Q: What surface of intracellular protease 1 from Methanomassiliicoccales does this antibody Fv cover?

The target: MDGEARILYLLYDGYAGFELVFVANNLANFNTATVGFGRQPCRSLENLRTVVDMDVEDIDPSKIDLLVIPGGHPSEIVKDPSLGNKVHAFLGKVREIDRRGGKLAAICGGPQWLALAGVLKGRRCTYSLERPGPEFEGAAFTGEYLTVDRNIITAQGQAYAEFAVEMGRQTGVYSREEDAQSDLDWLRDRKRDRC

The starting Fv, numbered sequentially along each chain: VH: EVQLVESGPALVKPTQTLTLTCSFSGFSLSDGKGVYSWIRQPPGKALEWLALINYGPSKTYITYSSSLKTRLTISKDTSKSQVVLTMTNMDPVDTATYYCARPDKRLMITPHDFALWGRGTLVTVSS VL: QPVLTQPPSASGTPGQRVTISCSGSSSNIGSHYVSWYQQVPGTAPKLLIYGNSERPSGVPDRFSGSKSATSASLAISGLQSEDEADYYCAASDKSLGGVLVFGGGTKLTVL

Computed backbone of the complex, before any changes:
């Protein structure tokens, strides 16, 4: 039983890798895994091939503390009929994680996955979608760079640094808030700080 | 199997500075990555947490016991797979077994879930 | 007075169920996960429970942890002579700058 990851990164073809890399940097000391629609490698928006550790169908939502969802184009996955069973399974896993109070974090276009699962109803959220579809009915768009509403964390794509620092807050990486702010300053600071 | 081994002097005189080293042994995980902590236990008394160092890829985060923070320094030498604790101005009340501990990445919910412990090293502070 | 308060001792006979309490405040147990450690005299502590109620591999399921409001509890069912040890709860405390605190410990005697 030991060794199962409690923090998952969703990968899908065309996902925005830069939106995950700083999260992964902050969470490197945790047991994490990548999950996808099948176990074949995914190609990021930046053309990096990434190993998928497990299929979304194999997620045990009772074990998941945090699911991190990058941007990309979820509609390209949803419209692929060969992936229909896996998409349906994934949306069910998202709903169960939400019901059990597990954390759901999505950035840029990634909140569309949460909307498709129906977990944004009655929630405040943000995203980087110019024309959100009907799946977002009942969600309150904040326009903030990052929004935390209970167990749901959403961010606009340009807030990748704020998103990564928030994942550190949510998982306990920081002992104090000034440590989180220092990390954000480091990510946004253009000053030379090399040894 | 990953092992933590504490080393340092068994006897220290009052006012001297104690330096303790925690070395990793037993494998290829020579990484300085992760969370390391020092905990002490005076003879017959309760555990007392001293310090924690959390090595992140971009930054290292350090937390000290609030009551002892002016006397403590924790550091990590990733090239030697060692974590070092320094405690200044030792006093006989600091006589204790000092433990190095860390979480197991596979189990970690918080950085303070210490699944792995060294055997401890007794430090006696006496003239 | 320890920030986390445990009874200094507890006892039971083989086969019985024993409960060890850990009382804290909203700044520690009320806001953070609780862990429990077992320490057999002369040995290093061993992680027994983490995340309020999770058991590491190798810890028998007769050990269980729970948390309610600002208190935590360790229960040992089917008590065995090898369970004779000191037991410590632990949690972070936000009023102390996020530092870790241990309870004062409970010496469990198996009669």

A: A largely polar patch. Heavy-chain CDR-H2 meets the target's helical residues N25, D179, S182 and D183, while CDR-H3 lies across loops at A28 to N31 and G172. Both chains reach the N-terminal stretch containing D2, G3 and R6. Every structure and outcome here is computed, not measured.

Q: Would a heavy-chain G56S+M108R mutant bind better than the starting design?

A: Probably not; it is predicted to fall short. M108 packs against the target's N29 and F30, and a charged arginine may suit that aromatic neighbor less well. The mutant has no reliable placement, though, and G56S could also be responsible.

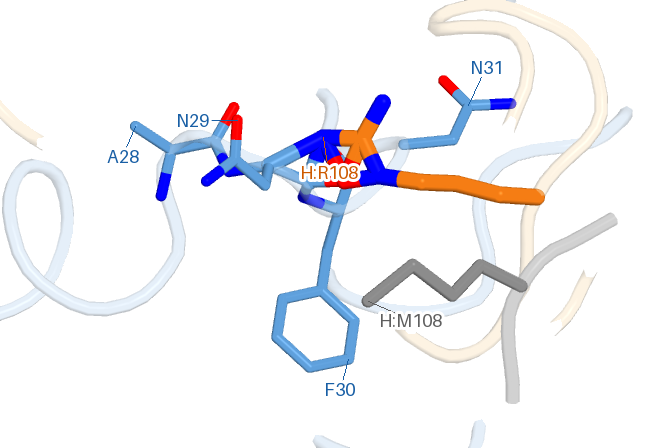
Heavy-chain M108R near target A28 to N31, with the old side chain gray, the new one orange and target residues blue. In every panel, a dashed line is a polar contact in that particular model; the text goes by what most predictions agree on, which may be fewer bonds.

Q: Is heavy-chain P57A+S58F+R106Q a gain or a loss?

A: A predicted loss. In the starting design, P57 rests on the target's N25 and A28, S58 hydrogen-bonds to N25, and R106 lies against G3. The mutant's position is too uncertain to show what replaces those contacts.

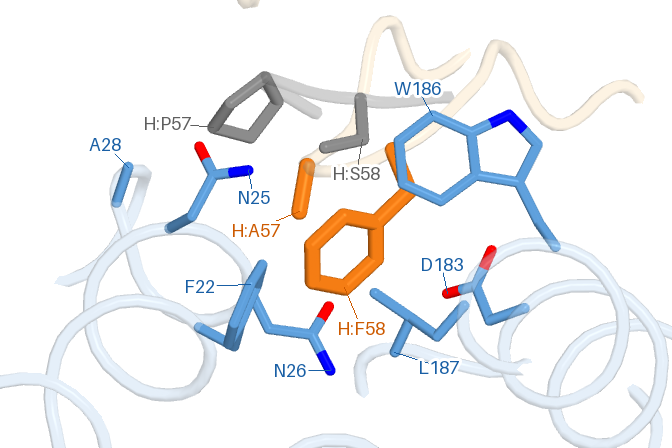
Heavy-chain S58F and P57A near target F22, N25, A28 and W186.

Q: True or false: heavy-chain G34L+N54P+R106H binds less tightly than the running best.

A: True, as modelled. Proline cannot supply N54's hydrogen bond to the target's N29, and leucine adds bulk where G34 grazes that same residue. Either might hurt, as might changing R106, but no dependable complex emerges to settle it.

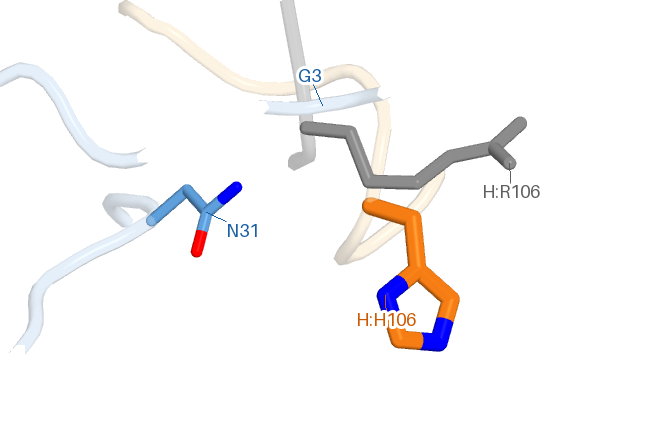
Heavy-chain R106H beside target G3 and N31.

Q: If built, would heavy-chain P57T + light-chain G97H beat the running best?

A: Probably not; the prediction is worse. Threonine replaces the proline ring lying on the target's N25 and A28, while histidine enlarges a residue that just brushes S175 and R176. With the binding mode unresolved, the cause stays open.

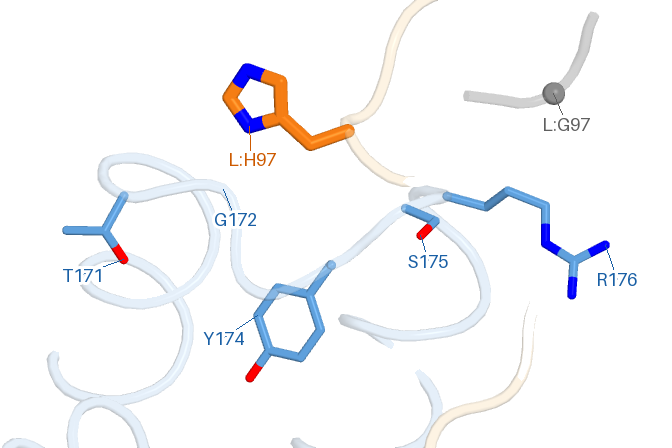
Light-chain G97H, laid onto the earlier pose, near target S175 and R176.

Q: Gain or loss for heavy-chain P103I+H112R?

A: A large predicted gain, making it the running best. Neither original residue holds a steady target contact. Now I103 grazes the target's N29, and R112 hydrogen-bonds to S175 and the G172 backbone, although heavy-chain K105 loses its backbone bond to N31. Arginine's reach and multiple donors plausibly suit this loop, but the credit belongs to the pair.

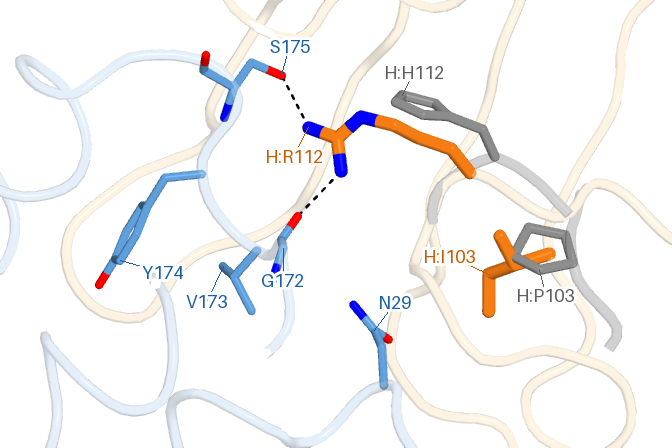
Heavy-chain H112R and P103I with target N29 and G172 to S175.

Q: True or false: heavy-chain N54E+R112V weakens binding.

A: True, and by a wide predicted margin. N54 now bonds to the target's N29 and V173 backbone, and R112 to G172 and S175. Neither glutamate nor valine has a side chain that can donate to a backbone carbonyl. That may matter, though the mutant's own contacts cannot be trusted.

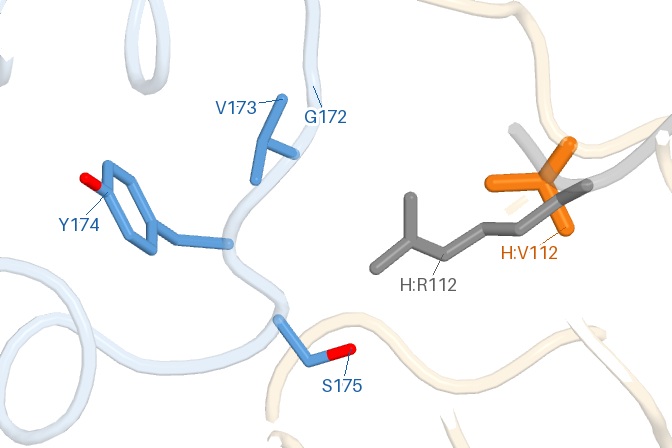
Heavy-chain R112V, laid onto the earlier pose, beside target G172 to S175.

Q: Would heavy-chain Y61A+R106I+P111M outdo the running best?

A: Probably not; it is expected to fall far short. Y61 lies against the target's D179 and D183 and hydrogen-bonds to the latter, and alanine has neither ring nor hydroxyl. The residues resting on G3 (R106) and on F30 and G172 (P111) also change. No clear pose remains to apportion the damage.

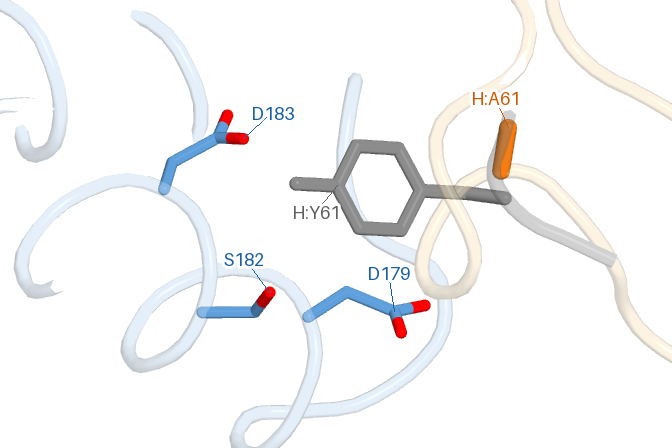
Heavy-chain Y61A, laid onto the earlier pose, near target D179, S182 and D183.

Q: Does heavy-chain K105F + light-chain E54P come out as a gain or a loss?

A: A large loss in the prediction. K105 lies along the target's N29 and F30, where a rigid ring may fit poorly, and proline cannot keep light-chain E54's salt bridge to R6. Both explanations are inferences, since the mutant cannot be placed reliably.

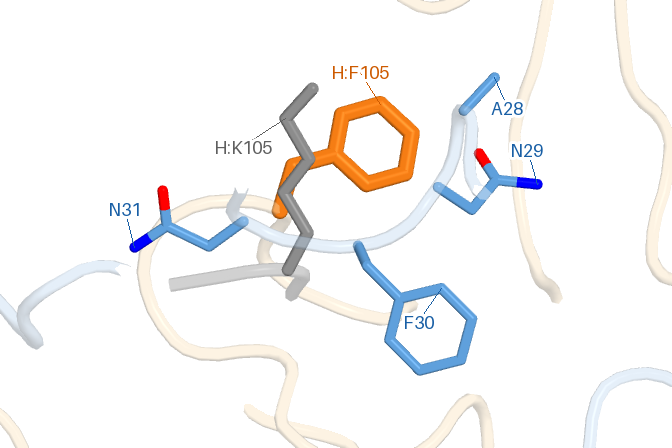
Heavy-chain K105F beside target A28 to N31.

Q: True or false: heavy-chain N54I+S58F binds less tightly than the running best.

A: False; it is predicted to bind more tightly and is carried forward. S58, by now bonded to the target's D183 and touching W186, becomes a phenylalanine that packs against N25 and W186. I54 gives up its hydrogen bonds to N29 and V173, while heavy-chain Y55 gains a backbone bond to N29. Aromatic packing may outweigh the lost polar contacts.

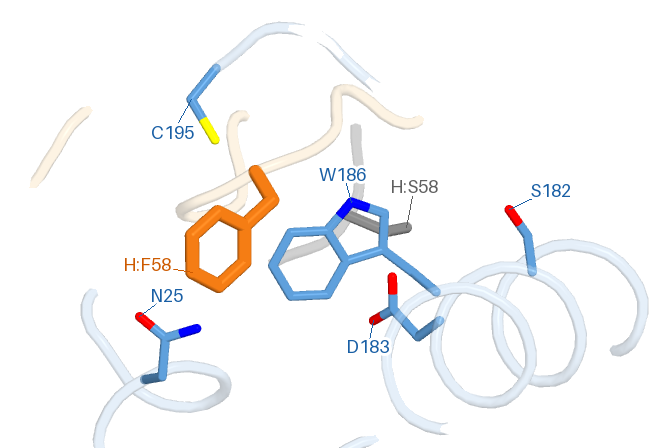
Heavy-chain S58F near target N25, D183 and W186.

Q: Would heavy-chain Y36D+T110N improve on that?

A: Probably not; the modelled binding is much worse. Position 36 has no steady target contact either way, and position 110 loses only a faint touch on the target's T171. Heavy-chain M108 even gains packing on N29, so the contacts don't explain the drop.

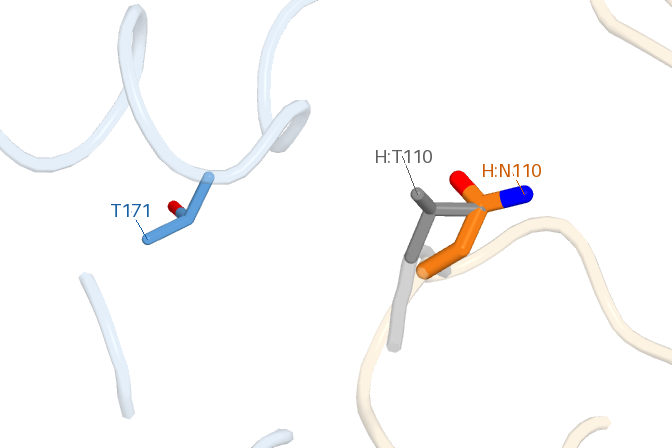
Heavy-chain T110N near target T171.

Q: Is heavy-chain I54N+P57A+R106Q a gain or a loss?

A: A predicted gain, and the new running best. N54 regains its bond to the target's V173 backbone, and Q106 adds hydrogen bonds to N31 and the G3 backbone. A57 makes only light contacts, but neighboring F58 now reaches N26 and A164 and bonds through its backbone to D183, perhaps given room by the smaller residue. Heavy-chain Y55 loses its N29 bond. This design is the earlier, unsuccessful P57A+S58F+R106Q mutant plus P103I+H112R, so background matters.

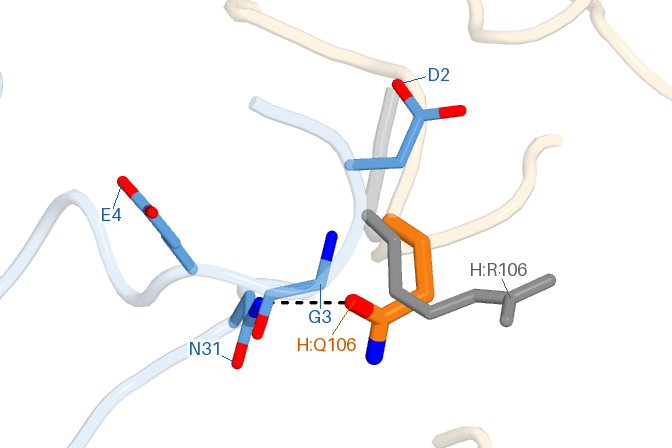
Heavy-chain R106Q with target D2, G3, E4 and N31.

Q: True or false: heavy-chain G56K + light-chain R55L loosens binding.

A: True, the prediction says. K56 gains a hydrogen bond to the target's N26 and a salt bridge to D183, but heavy-chain F58 comes away from F22 and A164, and a backbone bond to N29 shifts from heavy-chain K33 to Y55. Light-chain L55 also drops a faint D2 contact. Lysine may be buying its bonds at the expense of neighboring packing.

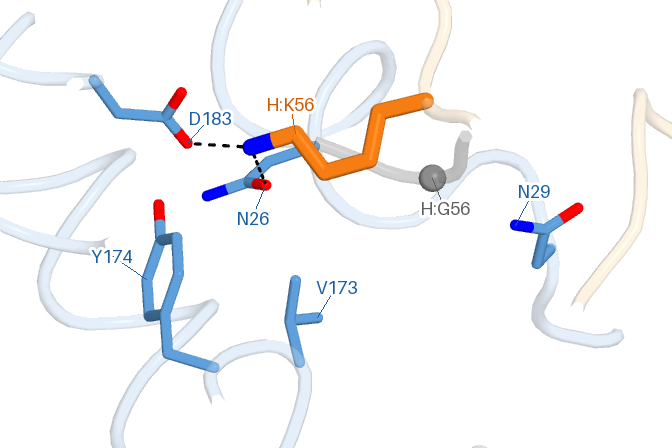
Heavy-chain G56K near target N26, N29 and D183.

Q: Would heavy-chain T60V+T110N beat the running best?

A: Most likely, yes; it is predicted to improve and is kept. Neither new residue contacts the target steadily, but heavy-chain R112 gains a bond to the target's V173 backbone, so the effect looks indirect. T110N appearing here suggests that the earlier large loss came from Y36D or from the different background.

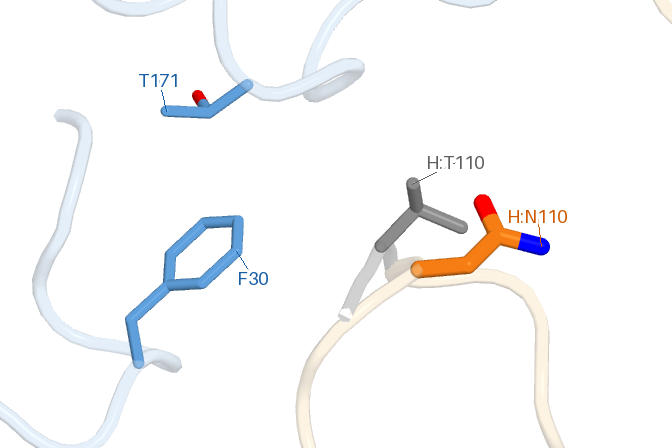
Heavy-chain T110N near target F30 and T171.

Q: Gain or loss for heavy-chain M108R + light-chain Y33N?

A: A large predicted loss. M108 packs on the target's N29 and F30, whereas R108 forms a salt bridge with D65 and sits close to the like-charged R6. Some packing appears elsewhere, but heavy-chain K33 loses bonds to N25 and N29, and N54 to V173. Light-chain position 33 has no steady contact before or after. Both mutants carrying M108R fare worse, which casts suspicion on it without isolating it.

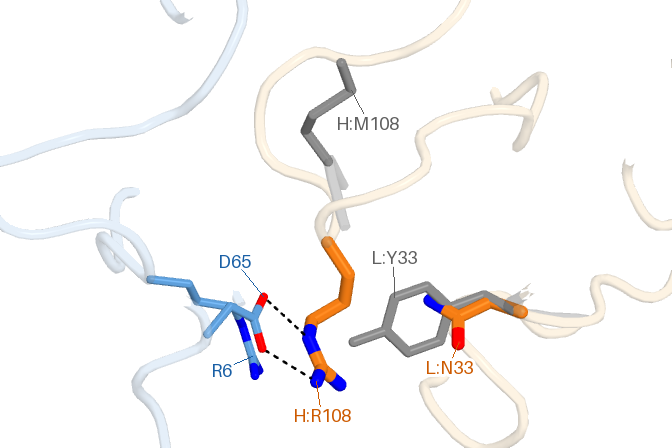
Heavy-chain M108R and light-chain Y33N, with the old binder laid onto the new pose, and target R6 and D65.

Q: Which design comes out best overall?

A: The one carrying heavy-chain P57A+S58F+T60V+P103I+R106Q+T110N+H112R, with the light chain unchanged. It is predicted to bind far better than the start, with a confidently modelled interface.

Its sequence: VH: EVQLVESGPALVKPTQTLTLTCSFSGFSLSDGKGVYSWIRQPPGKALEWLALINYGAFKVYITYSSSLKTRLTISKDTSKSQVVLTMTNMDPVDTATYYCARIDKQLMINPRDFALWGRGTLVTVSS VL: QPVLTQPPSASGTPGQRVTISCSGSSSNIGSHYVSWYQQVPGTAPKLLIYGNSERPSGVPDRFSGSKSATSASLAISGLQSEDEADYYCAASDKSLGGVLVFGGGTKLTVL

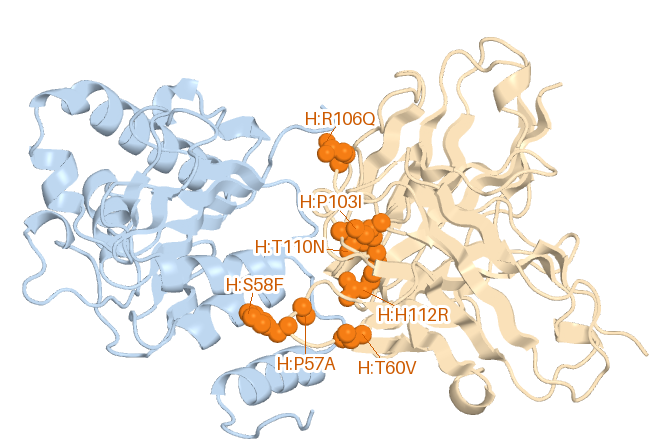
The final complex, with the target pale blue, the binder pale orange and side chains that differ from the start as orange spheres.

Q: What does this target want from a binder?

A: The predictions favor an aromatic ring at heavy-chain 58, against the target's F22, W186 and L187, with small residues at 56 and 57. Heavy-chain K59 and Y61 supply hydrogen bonds around S182 and D183. Exposed target backbone favors donors: heavy-chain R112 at G172 and V173, N54 at V173, Q106 at G3, and K33 and K105 at N25 and A28. Heavy-chain I103, M108 and P111 provide nonpolar packing around N29 and F30, while light-chain S57 holds D2.

They argue against positive charge at heavy-chain 108, stripping the side chains at 61 or 112, and adding salt bridges that displace existing contacts. Because the mutations all come in groups, each single-position preference remains an inference.